The target is a DUF5659 domain-containing protein from the Microgenomates group.

Target sequence: MQNSDGESMKNIMPQEYKTKDLGESAALICKSARLLRLERQFDFFWFVFSDKKFCQKITDDYWYGELLVNAKSYQNALRTLKDRLFAQNQ

Starting minibinder sequence: SEEEKEEAIRLFRLALRLLDRVDTGKIDDARARYAVRRLAQRFYDLFGDGEEIDFPESEDADAKELVKAILDKLKEKFKESGDEELIKAIDQ

Co-folded model of the target and the binder:
């Protein structure tokens, strides 16, 4: 049986934030969250961002409060994310 | 731990905010239902899989009823804890 110190390292390193929602992901980009990659789940993709706590603060405002973003920036973020989704499907 | 207590209080406040957004029409039913699912998952992550939120079984239940179920469950957990800070949060 292998037992590593992974739990200790987990407490030190920031965790990643995953979401499948396009609108939420665009808002995260507008607030300078770092998109790391897209992860395929059989019939959809996860948008994976660094710094779970930073992302969670932003997404809490998006879903449950008020989150203000620049309209042009938001439109550009949505286009970028859609282009990445189409590239991954091809 | 203090981090778990902070998260519990935050979940309660987020549920209250969502309820207000539903009541004032700032979020549509489909988006609100998704937001409820997100809160429920954070509740289960915090209190464990052995705790069940008493969601209405009716398919006609709207997002407002779902949010109230989360609020009721959180109030139950706060009272069971005996923690003065958590119980105080119910009154806000």
């Amino acid at each position: 049986m292998q037992n590593s110190d992974g739990e200790s390292m987990k407490n030190i390193m920031p965790q990643e934030y995953k979401t499948k929602d396009l609108g939420e992901s665009a808002a995260l980009i507008c607030k300078s969250a770092r998109l790391l990659r897209l992860e395929r789940q059989f019939d959809f993709f996860w948008f994976v961002f660094s710094d779970k706590k930073f992302c969670q603060k932003i997404t809490d405002d998006y879903w449950y409060g008020e989150l203000l973003v620049n309209a042009k920036s938001y439109q550009n973020a949505l286009r970028t994310l859609k282009d990445r989704l189409f590239a991954q499907n091809q | 731990s203090e981090e778990e207590k902070e998260e519990a209080i935050r979940l309660f406040r987020l549920a209250l905010r969502l309820l207000d957004r539903v009541d004032t029409g700032k979020i549509d039913d489909a988006r609100a239902r998704y937001a409820v699912r997100r809160l429920a998952q954070r509740f289960y992550d915090l209190f464990g899989d052995g705790e069940e939120i008493d969601f209405p079984e009716s398919e006609d239940a709207d997002a407002k009823e779902l949010v109230k179920a989360i609020l009721d469950k959180l109030k139950e957990k706060f009272k069971e804890s005996g923690d003065e800070e958590l119980i105080k949060a119910i009154d806000q």

All structures and binding effects described here were predicted computationally, and none was measured.

## Trial 1: Positions 14, 17 and 21

Mutating leucine 14 to glutamate and arginines 17 and 21 to tryptophan, all in binder helix 1, made the modelled interaction far weaker. All three original residues had rested against target Tyr64, and the variant could not be placed reliably. Leu14 had also touched target Asp60, so a glutamate there may have been repelled. The starting design remained the parent, the base for further mutations.

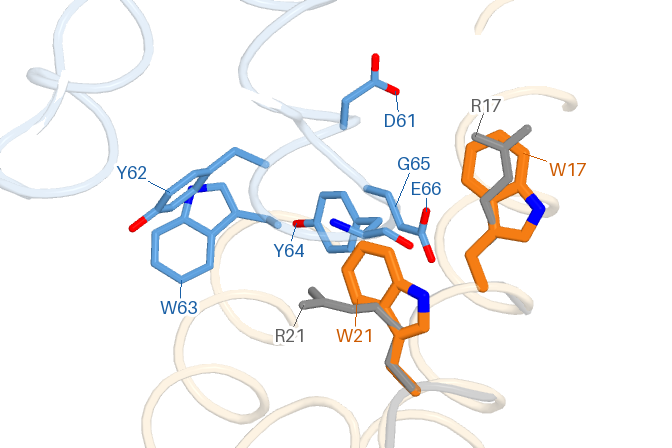
Arginines 17 and 21 to tryptophan, overlaid on the parent's pose near target Trp63 and Tyr64, with old side chains gray, new ones orange and target residues blue. Only one of the repeated predictions is pictured each time, with dashes for its possible hydrogen bonds; the text counts only contacts that most of the models share.

## Trial 2: Positions 14, 30 and 38

With leucine 14 to asparagine, alanine 30 to glutamine and arginine 38 to lysine, the binder outperformed the parent in silico and replaced it. Asn14 kept leucine's contacts and added a hydrogen bond to target Asp60, suggesting that a neutral amide suited this spot beside an acid. In helix 2, Gln30 made no lasting contact, while Lys38 lay against target Trp63 and Tyr64 without arginine's hydrogen bonds or its salt bridge to target Glu24. No single mutation could be credited.

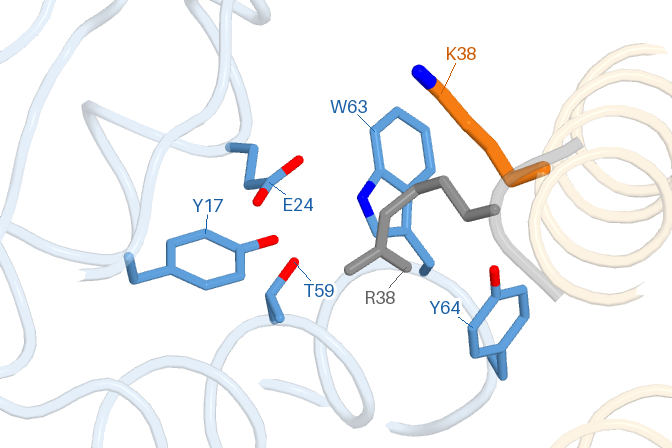
Arginine 38 to lysine, beside target Tyr17, Glu24, Trp63 and Tyr64.

## Trial 3: Positions 50 and 64

Glycine 50 to serine, in a loop, and lysine 64 to glutamate, in helix 3, sent computed binding down. Neither binder position engaged the target before or after. Binder Arg10 lost its packing against target Asp60, but the contacts did not reveal why.

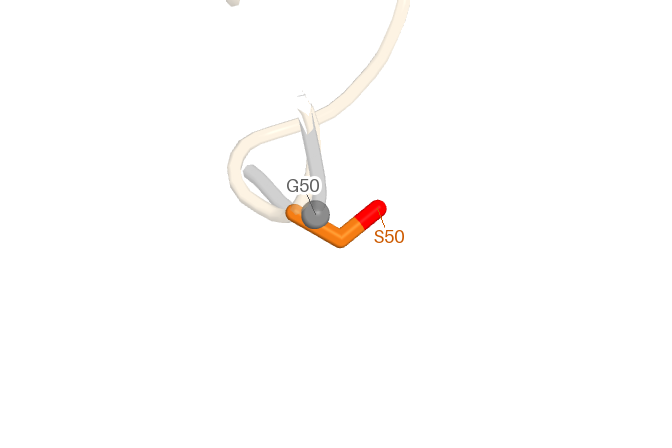
Glycine 50 to serine, with the parent overlaid on the new pose and no target residue nearby.

## Trial 4: Positions 12 and 70

Phenylalanine 12 to leucine in helix 1 and isoleucine 70 to valine in helix 3 were together predicted to be damaging. Both sat outside the interface, although binder Arg17 stopped packing against target Asp61. Smaller hydrophobic side chains may have supported the binder's fold less well.

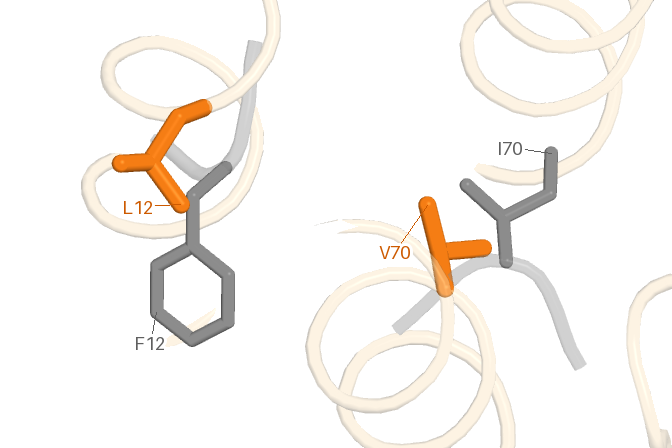
Phenylalanine 12 to leucine and isoleucine 70 to valine, with no target residue close enough to show.

## Trial 5: Positions 10, 31 and 39

A variant carrying arginine 10 to leucine, arginine 31 to glycine and leucine 39 to glutamate greatly underperformed in silico, with no dependable pose. In the parent, Arg10 on helix 1 had formed a salt bridge with target Asp60. On helix 2, Arg31 had hydrogen-bonded to the backbone of target Tyr62, and Leu39 had leaned on target Tyr64. Removing a charge pair and putting an acid against an aromatic ring could both have hurt.

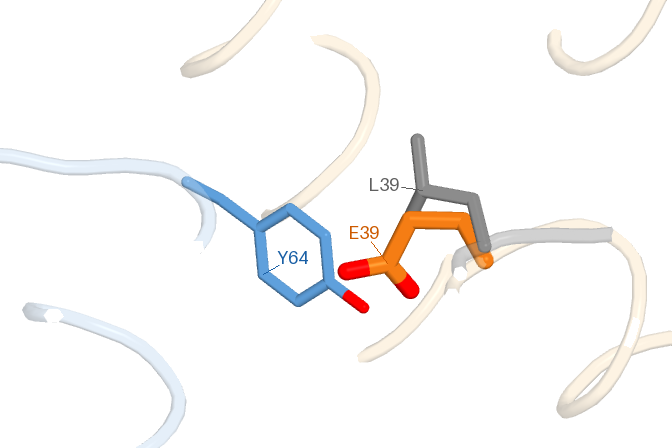
Leucine 39 to glutamate, overlaid on the parent's pose beside target Tyr64.

## Trial 6: Positions 34 and 40

Tyrosine 34 to glutamine and alanine 40 to glycine, both in helix 2, were predicted to be advantageous and were carried forward. Gln34 only grazed target Trp63, where tyrosine had packed, and position 40 stayed out of contact. The benefit may have been indirect: binder Lys38 traded packing against target Tyr64 for a salt bridge with target Glu24, and binder Arg42 gained hydrogen bonds to target Tyr17 and Thr59.

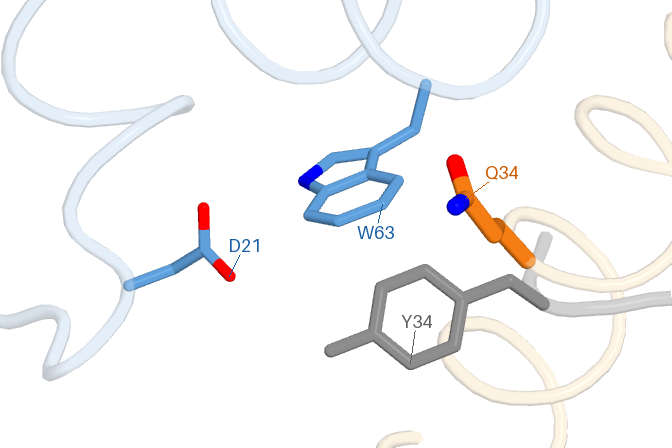
Tyrosine 34 to glutamine, near target Asp21 and Trp63.

## Trial 7: Positions 7, 10, 18 and 38

After glutamate 7 to aspartate, arginine 10 to proline, leucine 18 to tyrosine and lysine 38 to arginine, computed binding fell sharply. The pose shifted, leaving the three helix 1 positions with only glancing contacts. Gone were Glu7's hydrogen bond to target Gln56, Arg10's salt bridge to target Asp60 and Leu18's close fit against target Tyr64. Proline may also have distorted the helix. Arg38 kept the bridge to target Glu24 and added a hydrogen bond to target Tyr17.

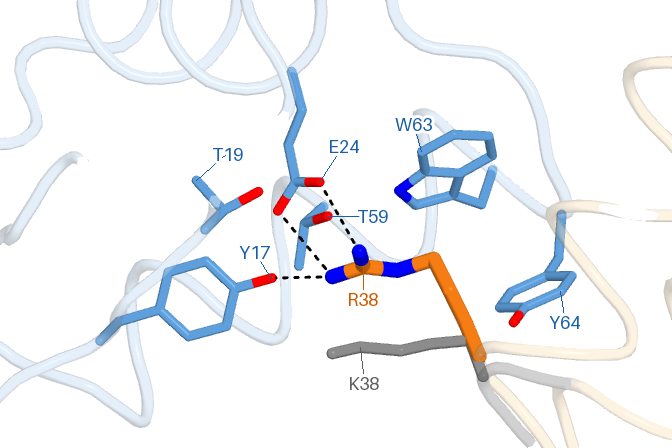
Lysine 38 to arginine near target Tyr17, Glu24 and Trp63, with the parent overlaid on the new pose.

## Trial 8: Positions 13, 24, 42 and 53

Arginine 13 to lysine, threonine 24 to lysine, arginine 42 to serine and isoleucine 53 to leucine strengthened the modelled interaction, giving a new parent. Only position 42, in helix 2, had been in steady contact. Serine gave up arginine's salt bridge to target Asp60 and hydrogen bonds to target Tyr17, Thr59 and Tyr64, so these were apparently dispensable. Binder Glu7 gained a salt bridge with target Lys52, but the contacts explained the improvement only partly.

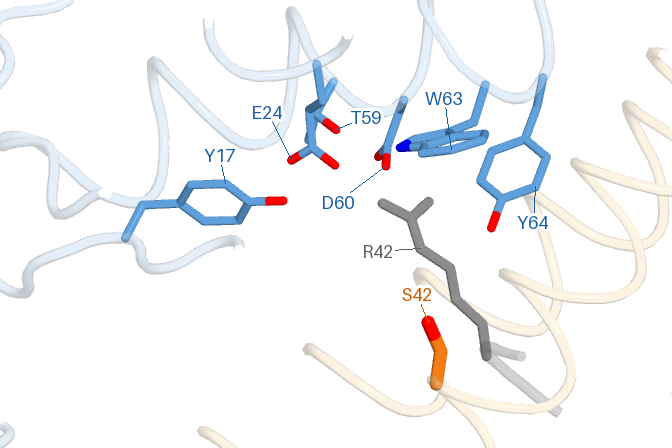
Arginine 42 to serine, near target Tyr17, Thr59, Asp60 and Tyr64.

## Trial 9: Positions 17, 31, 38 and 39

Combining arginine 17 to histidine, arginine 31 to glutamine, lysine 38 to leucine and leucine 39 to histidine was predicted to be severely damaging. No reliable pose emerged. Binder Arg17 and Lys38 had paired with target Asp61 and Glu24, so lost positive charge was a plausible cause. The mutations also replaced Arg31, which had bonded to the backbone of target Gly65, and Leu39 beside target Tyr64.

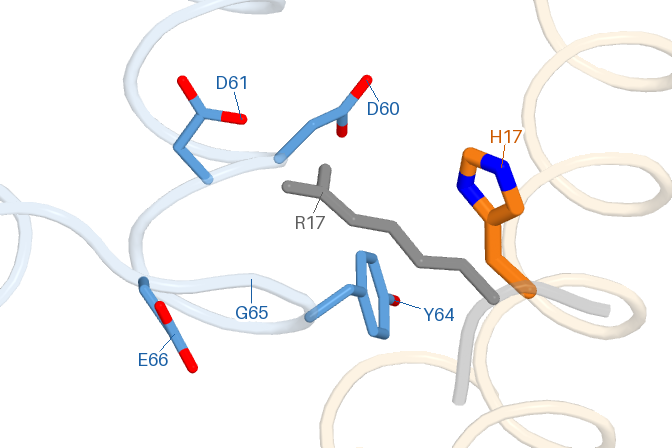
Arginine 17 to histidine, beside target Asp61 and Tyr64.

## Trial 10: Positions 54 and 65

Aspartate 54 to lysine, in a loop, and glutamate 65 to glutamine, in helix 3, left computed binding about level. Neither binder position held a target contact before or after, and making the binder more positive at these sites brought no evident benefit. The parent was retained.

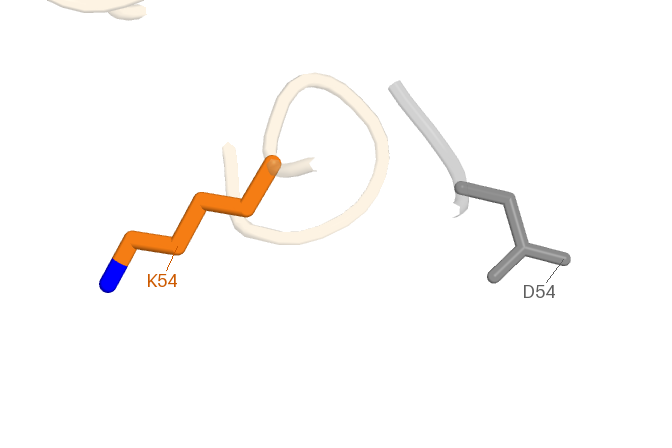
Aspartate 54 to lysine, with the parent overlaid on the new pose and no target residue nearby.

## Trial 11: Positions 7, 14 and 21

With glutamate 7 to lysine, asparagine 14 to serine and arginine 21 to glutamate, the modelled interaction became much weaker and the pose uncertain. Binder Glu7 had paired with target Lys52, and binder Arg21 with target Glu66, so both reversals probably set like charges against each other. Serine may also have been too short to keep Asn14's hydrogen bond to target Asp60.

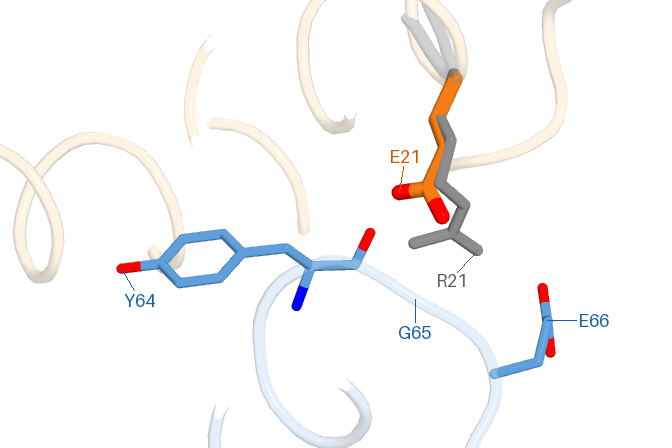
Arginine 21 to glutamate, overlaid on the parent's pose near target Tyr64, Gly65 and Glu66.

## Trial 12: Positions 1, 7, 21 and 39

The variant with serine 1 to asparagine, glutamate 7 to aspartate, arginine 21 to phenylalanine and leucine 39 to isoleucine underperformed in silico. Binder Asp7 and Ile39 preserved the earlier contacts, and position 1 had none. Phe21 still lay against the target, but lacked arginine's salt bridge to target Glu66 and hydrogen bonds to the backbone of target Tyr64 and Gly65. Those polar losses were the likeliest explanation.

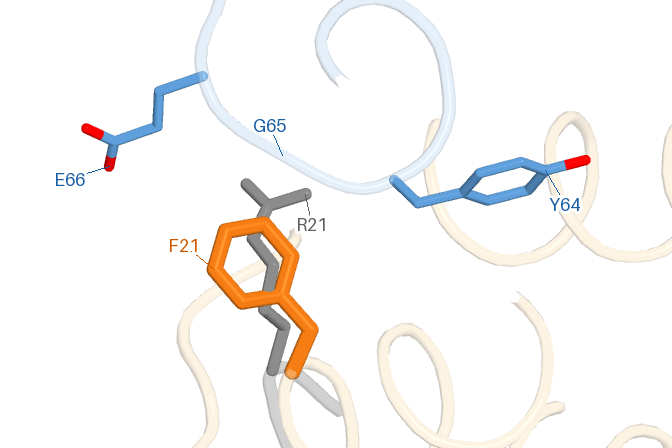
Arginine 21 to phenylalanine, beside target Tyr64, Gly65 and Glu66.

## Trial 13: Positions 17, 26, 31 and 39

Arginine 17 to lysine, lysine 26 to arginine, arginine 31 to lysine and leucine 39 to tyrosine drove computed binding far down. Lys17 kept the salt bridge to target Asp61 but no longer packed against it, and Lys31 lost the hydrogen bond to target Gly65. Binder Glu3 and Glu7 both let go of target Lys52. New links, from loop residue Arg26 to target Glu66 and from Tyr39's backbone to target Tyr64, evidently did not compensate, even with every charge preserved.

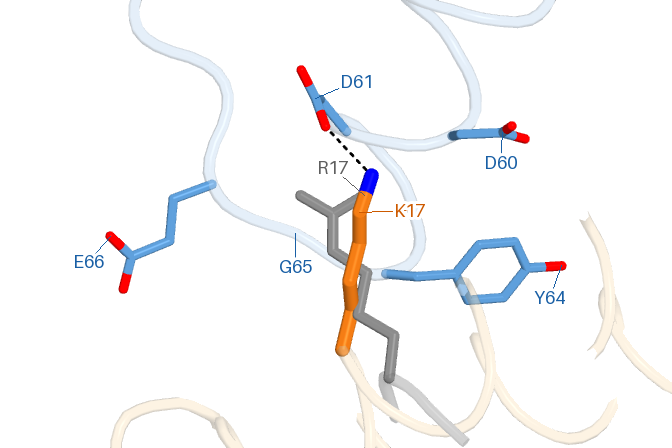
Arginine 17 to lysine, beside target Asp61 and Tyr64.

## Trial 14: Positions 17, 21, 38 and 39

Changing arginine 17 to alanine, arginine 21 to valine, lysine 38 to phenylalanine and leucine 39 to valine greatly weakened the modelled interaction, leaving no trustworthy pose. The nonpolar replacements could not reproduce the salt bridges to target Asp61, Glu66 and Glu24, which probably mattered. Val39 also offered less bulk to target Tyr64.

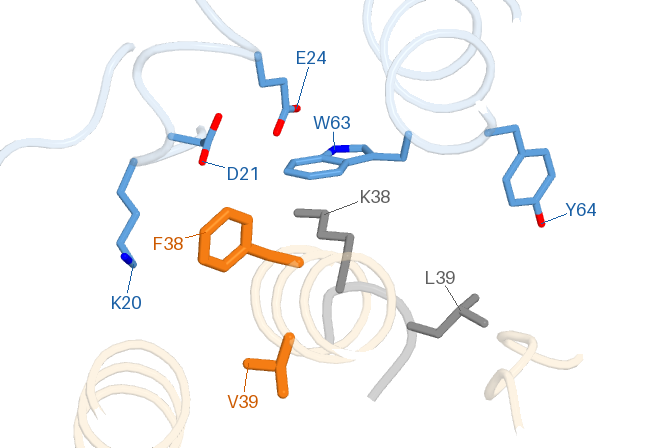
Lysine 38 to phenylalanine and leucine 39 to valine, near target Glu24, Trp63 and Tyr64.

## Trial 15: Positions 10 and 18

Arginine 10 to leucine with leucine 18 to tyrosine was predicted to be highly damaging, and the binder's placement became unclear. Leucine could not replace Arg10's salt bridge to target Asp60, while tyrosine may have been too large for Leu18's place against target Tyr64. Each mutation had appeared in an earlier steep decline, though never alone.

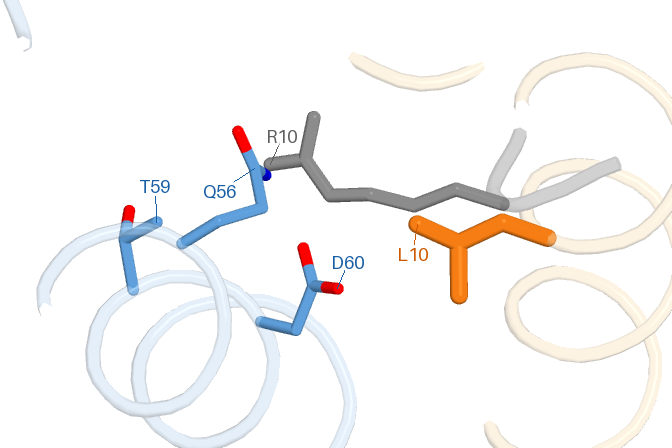
Arginine 10 to leucine, near target Gln56, Thr59 and Asp60.

## Trial 16: Positions 22, 55 and 67

Valine 22 to isoleucine in helix 1, phenylalanine 55 to isoleucine in a loop and valine 67 to asparagine in helix 3 were predicted to be tolerated, with little change either way. None engaged the target, though binder Arg21 lost its packing against target Tyr64. The mutations were not kept.

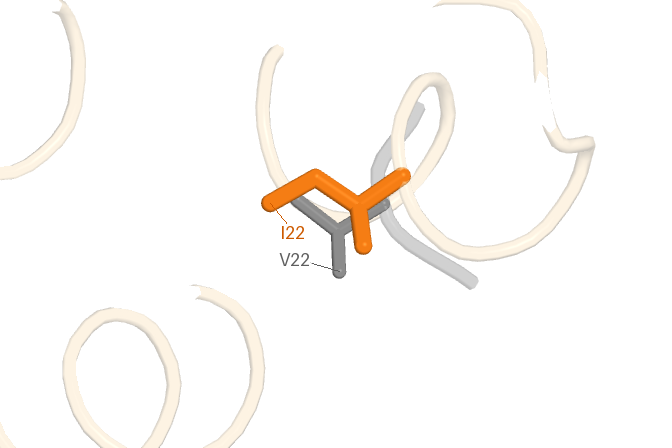
Valine 22 to isoleucine, with no target residue close enough to show.

## Trial 17: Positions 3, 10, 17 and 21

Carrying glutamate 3 to asparagine, arginine 10 to threonine, arginine 17 to tyrosine and arginine 21 to leucine, the binder underperformed by a wide margin in silico. These helix 1 residues had formed salt bridges with target Lys52, Asp60, Asp61 and Glu66, respectively. Neutralizing the whole row probably explained why no convincing pose remained.

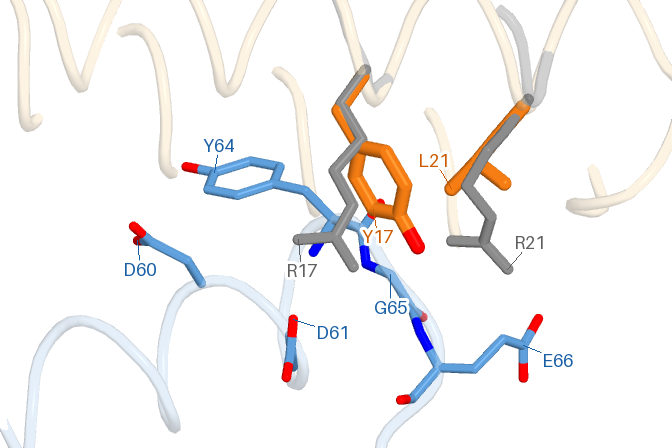
Arginine 17 to tyrosine and arginine 21 to leucine, overlaid on the parent's pose near target Asp61, Tyr64 and Glu66.

## Trial 18: Positions 1, 10, 26 and 35

Following serine 1 to alanine, arginine 10 to glutamine, lysine 26 to arginine and alanine 35 to tryptophan, computed binding dropped steeply and the pose was unresolved. Binder positions 1 and 26 had made little or no contact. More likely causes were the lost charge opposite target Asp60 and crowding on helix 2, where the small Ala35 had fitted against target Tyr64.

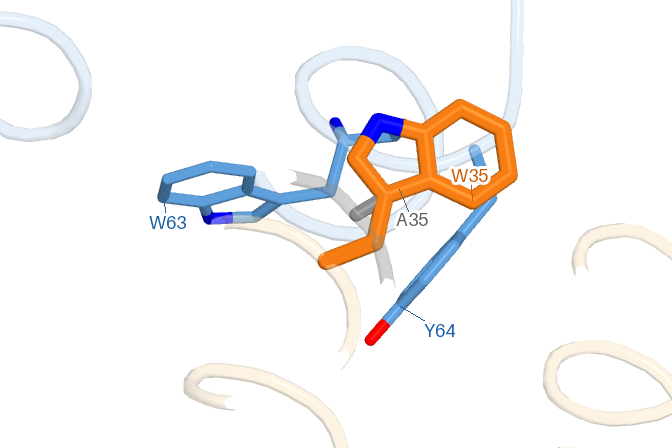
Alanine 35 to tryptophan, beside target Trp63 and Tyr64.

## The resulting design

The best design came from trial 8 and far outperformed the start in silico. It combined the mutations of trials 2, 6 and 8.

Final sequence: SEEEKEEAIRLFKNALRLLDRVDKGKIDDQRARQAVRKLGQSFYDLFGDGEELDFPESEDADAKELVKAILDKLKEKFKESGDEELIKAIDQ

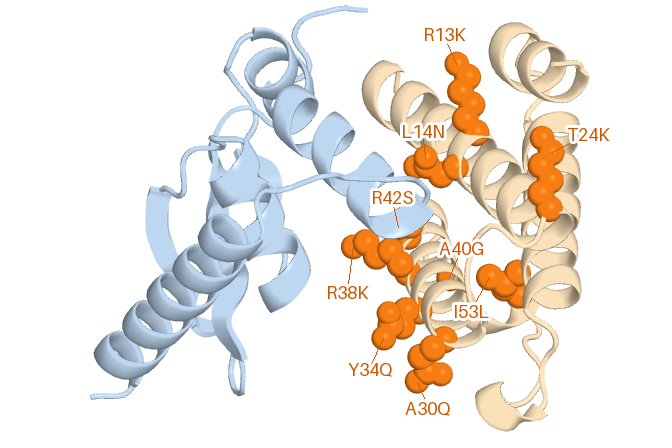
The final complex, with the target pale blue, the binder pale orange and side chains that differ from the start as orange spheres.

## What this target wants from a binder

The predictions favored a snug patch around target Tyr64, built from a small Ala35 and aliphatic Leu18 and Leu39 on the binder. At its edge, the neutral amide of binder Asn14 both touched that tyrosine and hydrogen-bonded to target Asp60.

Around this patch, they favored complementary charges. Binder Arg10, Arg17, Arg21 and Lys38 paired with target Asp60, Asp61, Glu66 and Glu24, respectively, while their long side chains added packing. Binder Arg21 and Arg31 also hydrogen-bonded to the target backbone around Gly65. At the start of helix 1 the charges ran the other way, with binder Glu3 and Glu7 meeting target Lys52, and binder Glu6 meeting target Lys53.

Because mutations always came in groups, rules for single positions remained inferences. Still, the predictions argued against replacing binder arginines 10, 17 and 21, reversing paired charges, making position 38 nonpolar, or putting bulkier or charged side chains at positions 18, 35 and 39. Even positions outside the interface called for care, since some mutations there lowered computed binding.